# Designing a minibinder against a putative pre-16S rRNA nuclease

The binder covers a surface where an exposed helix, bearing both nonpolar and acidic side chains, runs beside charged strands and a short loop. This surface belongs to a putative pre-16S rRNA nuclease from unclassified Candidatus Saccharibacteria.

Target sequence: MKPLEVVGLDVGKVRTGLARGSMAAKLAEPMYSIPTAELTARLKQIIAKSRADILVVGLPRNLDGRDTQQTTWTRAWVNGIKKLVEVPIYWQDEALTTHQANSQQPKAKSLVDEHALAAATILQDFLDSREDLWVAT

Starting binder, 63 residues: SRERYERQVRYLLRKILDQLKRKPGAAYSPEDKARFKRNFPRLPKAVDADPAFLERIRRLLAQ

Backbone model:
């Protein structure tokens, strides 16, 4: 039986990072990032090409677990795309720090895209989690 | 931030190393092996990983 393939998303207002992995390997791989405005048009193709059985979306919250404006925005975005995809979508809680101010994207093509990297850590946490604790969107 | 970026890279490298210790390369599907080959050179370069660490991962992948 084919093990489950998973795509993970770190959805931002401007850019979304993508990652993929499998339940058999329990390892997440950063893919790339794209403008979020392009994602809804490309999402079905990305899922099909990755042969993804489930989609995982990071849910950003404060370190104390409280929702932020980004949390609310992310929930709304996922609700808007649920009817466009044919696979289950699960949340993965992701803590944000209120004092993380600056990120600098590496310029060299051989380096890992920072948004794809963030998506991979979200997906890695999901792959390490117990299935009975998965939270459906 | 640069600290967050490097922390995330080291997190993923740690997971790769731990998983390869548990499940040698021969036990992975062709799709997973291809995934390792795509990402193995990129992650260590992102943090200038110690050559000894890179050789450990290479040896585990060849098993």
């Amino acid at each position: 039986m084919k093990p489950l393939e998973v795509v993970g998303l770190d959805v931002g207002k401007v850019r979304t990072g993508l990652a993929r992995g499998s339940m058999a390997a329990k390892l997440a791989e950063p893919m790339y990032s794209i403008p979020t405005a392009e994602l809804t048009a490309r999402l079905k193709q990305i899922i099909a090409k990755s042969r993804a059985d489930i989609l995982v979306v990071g849910l950003p919250r404060n370190l104390d677990g409280r929702d932020t404006q980004q949390t609310t925005w992310t929930r709304a975005w996922v609700n808007g795309i649920k009817k466009l995809v044919e696979v289950p979508i699960y949340w993965q809680d992701e803590a944000l720090t209120t004092h993380q101010a600056n990120s600098q994207q590496p310029k060299a093509k051989s380096l890992v895209d920072e948004h794809a990297l963030a998506a991979a850590t979200i997906l890695q946490d999901f792959l390490d989690s117990r299935e009975d604790l998965w939270v459906a969107t | 931030s640069r600290e967050r970026y490097e922390r995330q890279v080291r997190y993923l490298l740690r997971k790769i190393l731990d998983q390869l210790k548990r499940k040698p390369g021969a036990a992975y599907s062709p799709e997973d092996k291809a995934r390792f080959k795509r990402n193995f050179p990129r992650l260590p370069k992102a943090v200038d990983a110690d050559p000894a660490f890179l050789e450990r991962i290479r040896r585990l992948l060849a098993q």

The binder's first helix lies along the target helix around Leu117 and Thr121, while its second reaches the strands around target Leu27 and Glu29. All structures and outcomes here come from computation, not from measurement. Each variant is built on the current lead, initially the starting binder, and compared with it.

## Variant 1

Gln8Met/Tyr11Glu/Asp32Thr is predicted to weaken binding greatly, and no reliable complex emerges. In the lead, Gln8 rests on target Leu117 and Thr121, and Asp32 hydrogen-bonds to target Ser22. Tyr11 packs against target Thr121 and Gln124 and hydrogen-bonds to Asp125. Glutamate would replace that ring with a negative charge beside an acid, a plausible but unisolated cause.

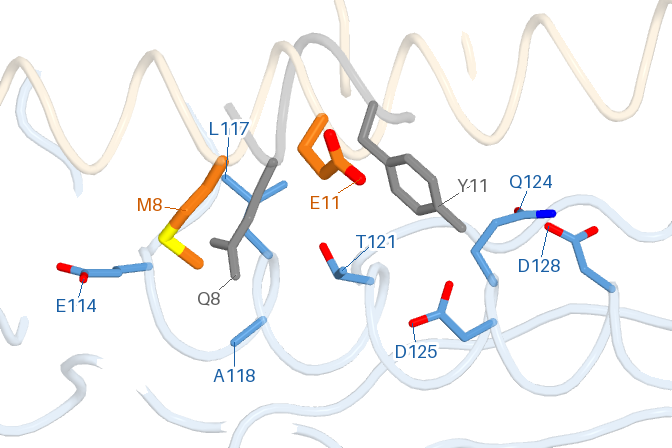
Gln8Met and Tyr11Glu near target Leu117, Thr121 and Asp125, with old side chains gray, new ones orange and target residues blue. Each close-up shows one of several predicted models, with close polar atoms joined by dashes; the text counts only contacts that most of the models share.

## Variant 2

Tyr5Gln/Tyr11His/Gln19Val is computed to be strongly unfavorable, leaving the binder's placement uncertain. Tyr5 normally covers target Pro106, Val112, Glu114 and Leu117 and hydrogen-bonds to the Val112 backbone, while Gln19 touches target Leu27. Shrinking both tyrosines probably sacrifices packing and hydrogen-bonding reach.

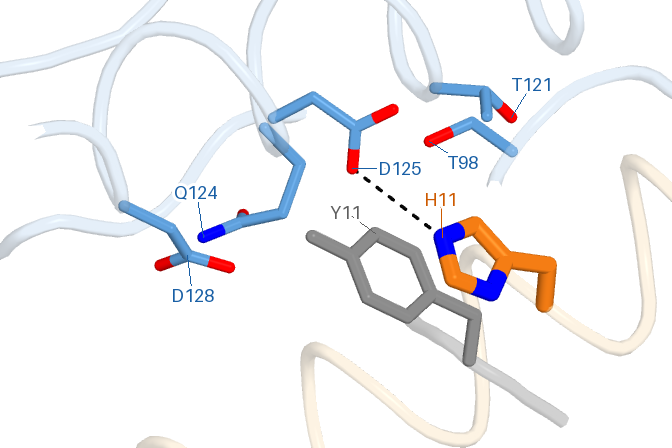
Tyr11His beside target Thr121, Gln124 and Asp125.

## Variant 3

Lys15Glu/Lys23Arg/Phe36Asn is predicted to bind far more weakly, with no dependable pose. The lead's Lys15 forms a salt bridge with target Asp128, Lys23 hydrogen-bonds to the target's Ala24 backbone, and Phe36 packs on target Leu27. Charge reversal at 15 and lost hydrophobic surface at 36 could each contribute.

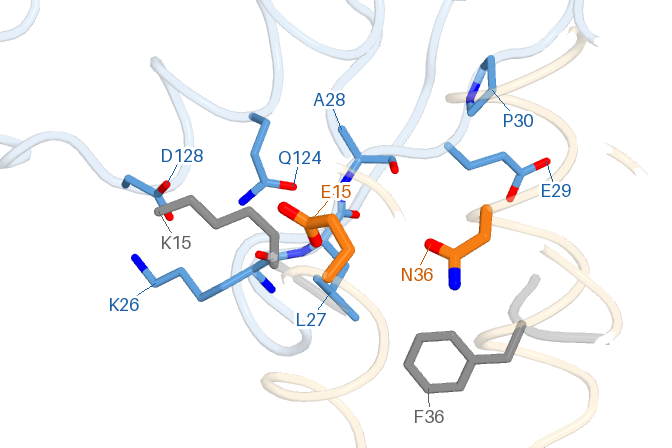
Lys15Glu and Phe36Asn, overlaid on the earlier pose, near target Leu27 and Asp128.

## Variant 4

Gln19Lys/Gly25Ile/Arg42Met is predicted to strengthen binding greatly and becomes the current lead. Where Gln19 only packed on target Leu27, lysine also packs on Lys26, hydrogen-bonds to its backbone and forms a salt bridge with Asp128. Met42 retains the contact with target Val112 using an uncharged side chain, and Ile25 makes no stable contact.

Elsewhere, binder Arg35 gains contact with target Leu27 as Ile16 loses it, and Asn39 shifts its hydrogen bond from target Glu29 to the Ala28 backbone. Lys19 offers the clearest explanation, although the three mutations are not separated.

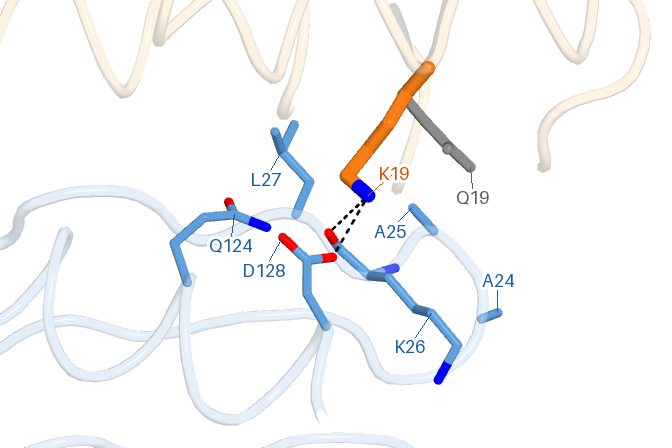
Gln19Lys near target Lys26, Leu27 and Asp128.

## Variant 5

Tyr11Arg/Phe36Gln/Arg38Gln/Met42Leu is predicted to be highly deleterious and yields no trustworthy complex. Arginine at 11 might pair with target Asp125, but it gives up the ring. The second helix meanwhile loses the phenyl group against target Leu27 and the charge that pairs Arg38 with target Glu29.

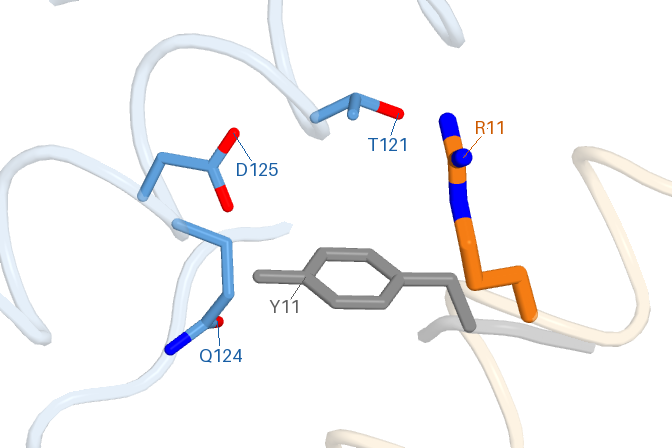
Tyr11Arg beside target Thr121, Gln124 and Asp125.

## Variant 6

Arg7Asn/Lys19Arg/Asp32Asn is predicted to bind more weakly. Arg19 keeps the salt bridge to target Asp128 and adds a backbone hydrogen bond to Ala25, but leaves Leu27, which binder Ile16 touches again. Asn32 preserves the bond to target Ser22 and removes a like-charge pairing with Glu5, while position 7 stays off the interface. Binder Asn39 loses its bond to target Ala28. These mixed changes point to no clear cause.

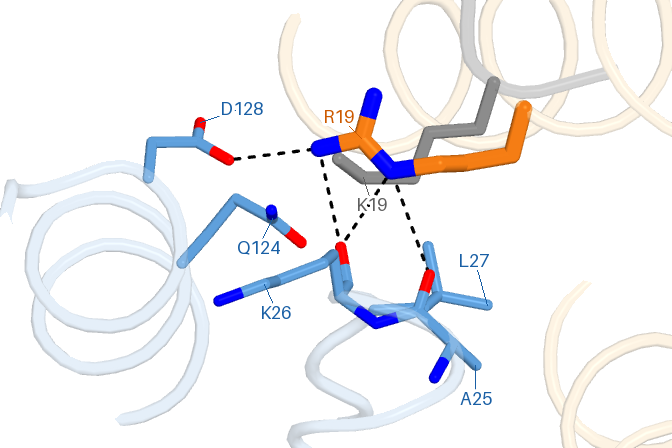
Lys19Arg near target Ala25, Lys26, Leu27 and Asp128.

## Variant 7

Gln8Tyr/Lys45His/Ala46Ser is computed to be strongly unfavorable. Tyr8 adds target Ala118 to the Leu117 and Thr121 contacts, His45 packs on target Leu111 where lysine only grazed it, and Ser46 remains peripheral. Binder Ile16 replaces Arg35 against target Leu27. The contacts do not explain so large a decline.

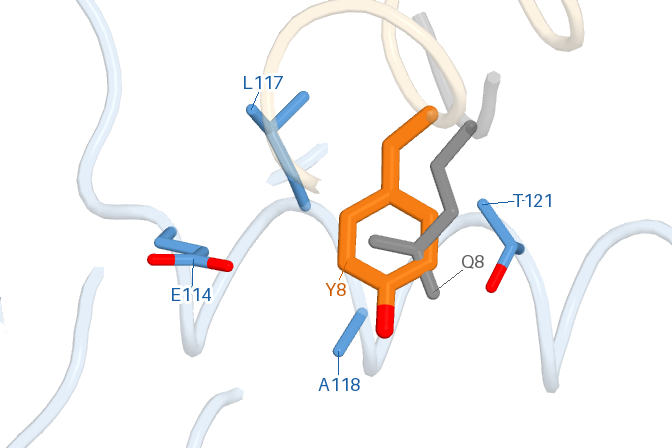
Gln8Tyr against target Leu117, Ala118 and Thr121.

## Variant 8

Arg7Lys/Lys15Arg/Met42Leu is predicted to weaken binding, conservative though it looks. Position 7 still makes no stable contact, and Arg15 reproduces lysine's interactions with target Gln124 and Asp128. Leu42, however, only brushes target Val112, suggesting that this branched side chain lacks methionine's reach.

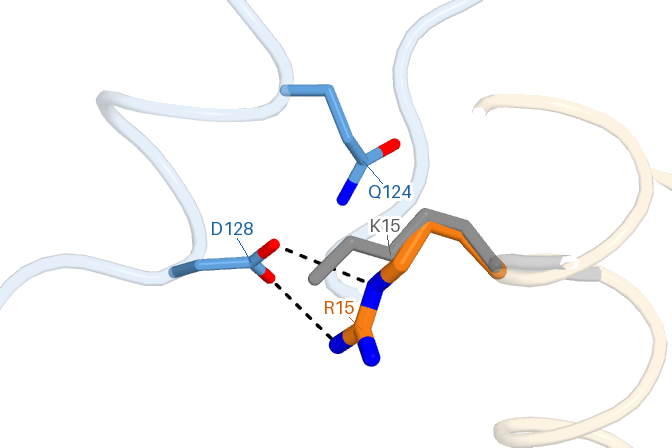
Lys15Arg beside target Gln124 and Asp128.

## Variant 9

Gln8Tyr/Leu12Arg/Asp32Gln/Phe36Met is predicted to be severely deleterious, with no well-defined binding mode. The lead's Leu12 nestles against target Ala120, Thr121 and Gln124, where a long, charged arginine would probably fit poorly. The other mutations also alter side chains touching target Leu117, Ser22 and Leu27, so the loss may be shared.

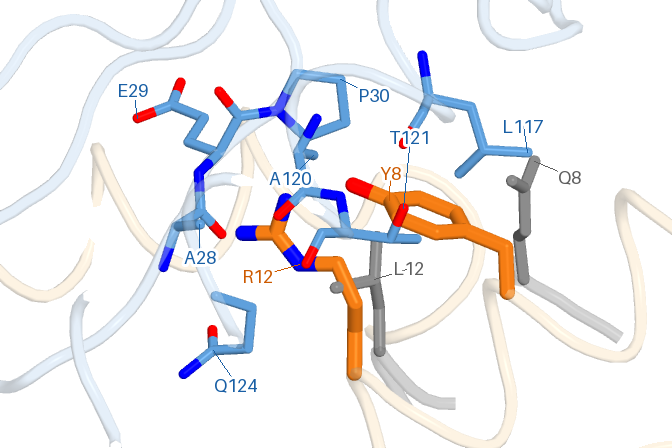
Gln8Tyr and Leu12Arg, overlaid on the earlier pose, near target Leu117, Ala120, Thr121 and Gln124.

## Variant 10

Arg35Gln/Asn39Ala/Lys45Asn/Ala46Arg is predicted to bind far more weakly and cannot be placed reliably. In the lead, Arg35 lies across the target strands and forms salt bridges with Glu5 and Glu29, while Asn39 hydrogen-bonds to the target's Ala28 backbone. Losing these interactions likely matters more than changing the peripheral positions 45 and 46.

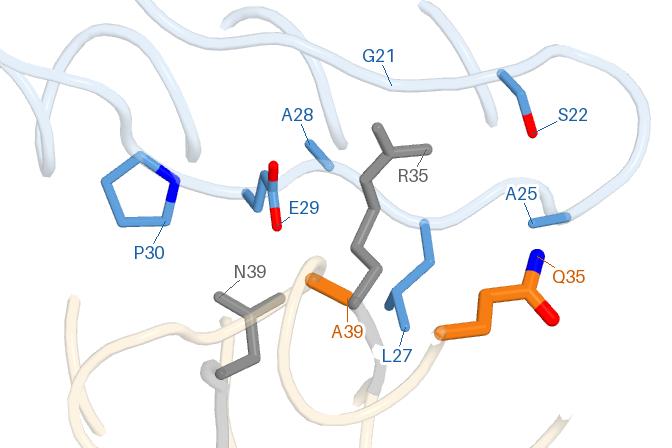
Arg35Gln and Asn39Ala near target Leu27, Ala28 and Glu29.

## Variant 11

Arg7Lys/Glu31Asp/Phe36Glu/Arg38Gln is computed to be highly unfavorable, and its pose is unresolved. Position 31 stays acidic near target Glu5. The likelier costs are a carboxylate facing hydrophobic target Leu27 and removal of the salt bridge from Arg38 to target Glu29.

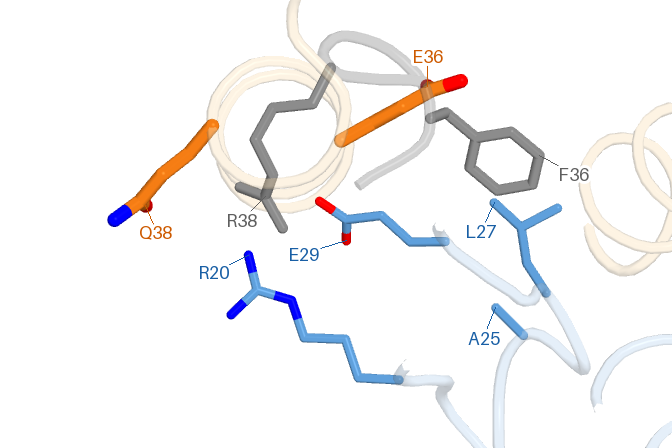
Arg38Gln and Phe36Glu, overlaid on the earlier pose, near target Arg20, Leu27 and Glu29.

## Variant 12

Gln8Met/Pro44Ser/Val47Ala/Asp48Pro is predicted to bind much more tightly and becomes the current lead. Met8 keeps glutamine's contacts with target Leu117 and Thr121 and adds Ala118, bringing a flexible, nonpolar chain to a largely nonpolar patch. Binder Arg4 gains a salt bridge with target Glu114, and Ala46 packs on target Val112, although Lys19 leaves Leu27.

Positions 44, 47 and 48 make no stable target contact but may adjust the end of the second helix and the following loop. Met8 cannot take sole credit: it also appears in variant 1, and Tyr8 reaches the same target residues in variant 7.

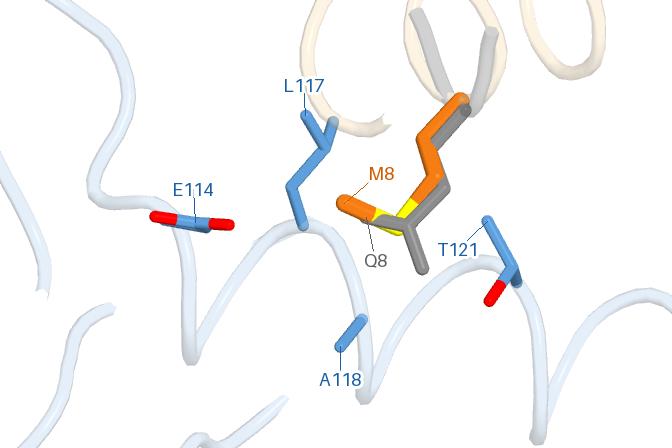
Gln8Met against target Leu117, Ala118 and Thr121.

## Variant 13

Lys15Leu/Lys19Ser/Asn39Phe is predicted to weaken binding sharply. Leu15 still packs on target Gln124 and Ser19 skims Ala25 and Lys26, but both salt bridges to Asp128 disappear, along with the backbone bond to Lys26. Phe39 spreads over target Leu27 through Pro30 at the expense of the hydrogen bond to Ala28. Binder Leu12 and Arg35 also lose some packing. The ring's added contact, and a salt bridge from binder Glu31 to target Arg51, apparently cannot compensate.

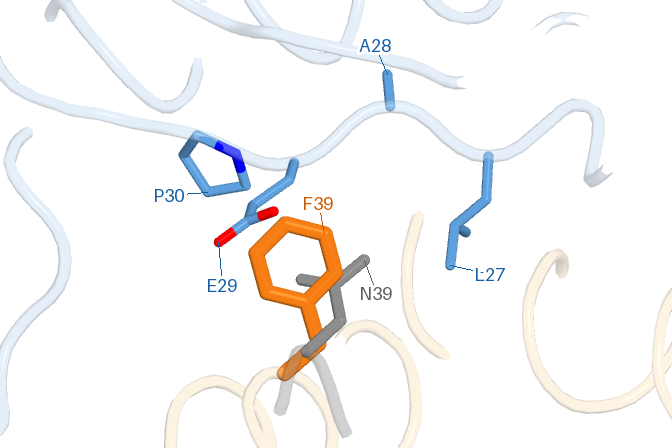
Asn39Phe against target Leu27, Ala28, Glu29 and Pro30.

## Variant 14

Lys15Asp/Arg35Ala/Leu43Tyr is predicted to be strongly deleterious, giving no credible pose. Asp15 would face target Asp128 with like charge, and Ala35 could neither pair with target Glu5 nor span the strands. Tyr43 adds bulk where leucine only grazes target Pro30 and Leu117.

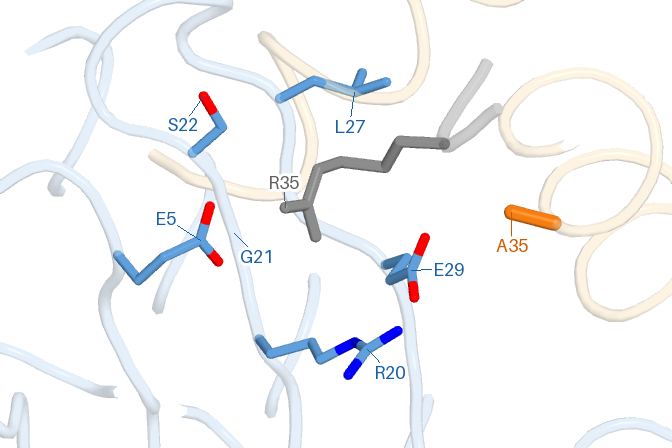
Arg35Ala, overlaid on the earlier pose, near target Glu5, Gly21, Leu27 and Glu29.

## Variant 15

Arg2Lys/Arg4Ala/Tyr28Asp/Arg38Ser is computed to be very unfavorable, with no reliable docking. Arg2 makes only glancing contact with target Gln105, but Arg4 and Arg38 pair with target Glu114 and Glu29, and Tyr28 packs on target Ala25. Removing these three supports together probably explains the result.

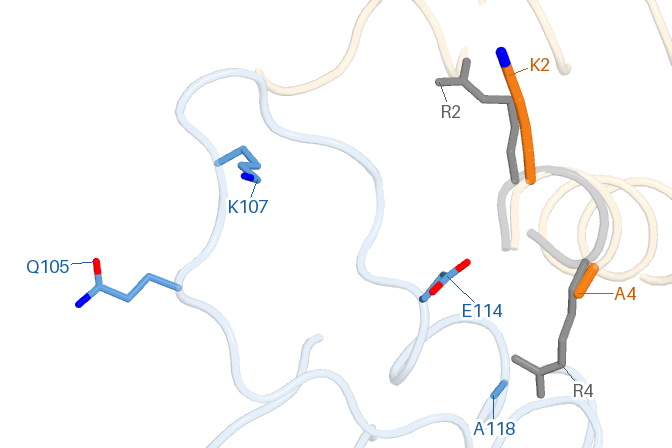
Arg4Ala and Arg2Lys near target Gln105 and Glu114.

## Variant 16

Val9Asn/Leu12Ala/Leu43Asn is predicted to bind far more weakly, and no convincing complex forms. The lead's Val9 packs on target Leu117, with Leu43 nearby and Leu12 against target Ala120 and Thr121. Smaller or polar replacements likely erode this hydrophobic cluster and may also destabilize the binder's fold.

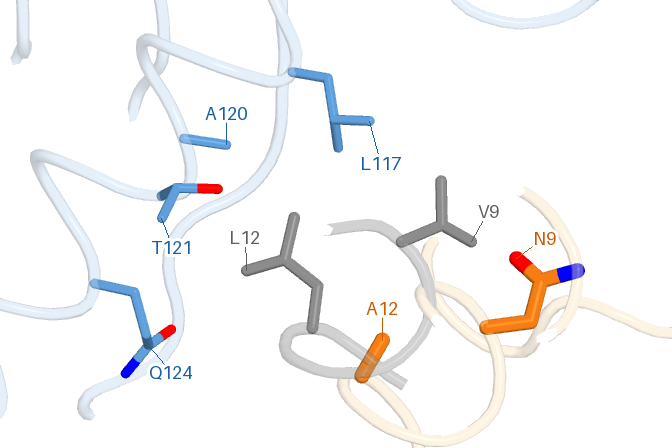
Leu12Ala and Val9Asn near target Leu117, Ala120, Thr121 and Gln124.

## The final design

Variant 12 is the best design overall. It carries Gln8Met/Gln19Lys/Gly25Ile/Arg42Met/Pro44Ser/Val47Ala/Asp48Pro, has a confidently modelled interface, and is predicted to bind much more tightly than the starting binder.

Final sequence: SRERYERMVRYLLRKILDKLKRKPIAAYSPEDKARFKRNFPMLSKAAPADPAFLERIRRLLAQ

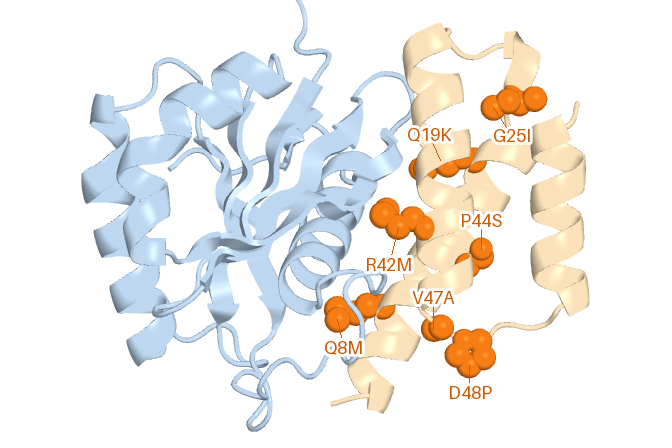
The final complex, with the target pale blue, the binder pale orange and side chains that differ from the start as orange spheres.

## What this target wants from a binder

Because the mutations come in groups, each positional preference is an inference. Along the target helix, the predictions favor nonpolar packing from binder Met8, Val9 and Leu12, flanked by Tyr5 and Tyr11, which combine aromatic surface with hydrogen bonding. Binder Phe36 supplies a hydrophobic partner for target Leu27, Tyr28 for Ala25, and Met42 for Pro30 and Val112.

Around this packing, the predictions favor positive charges facing the target's acids: Arg4 for Glu114, Lys15 and Lys19 for Asp128, Arg35 for Glu5, and Arg38 for Glu29. Binder Asp32 and Asn39 add hydrogen bonds to target Ser22 and the Ala28 backbone.

The predictions disfavor combinations that put acids at binder positions 11 or 15, make positions 9, 12 or 36 polar, or strip away salt bridges. They also caution against adding aromatic bulk at 8 or 39 simply to touch more of the target.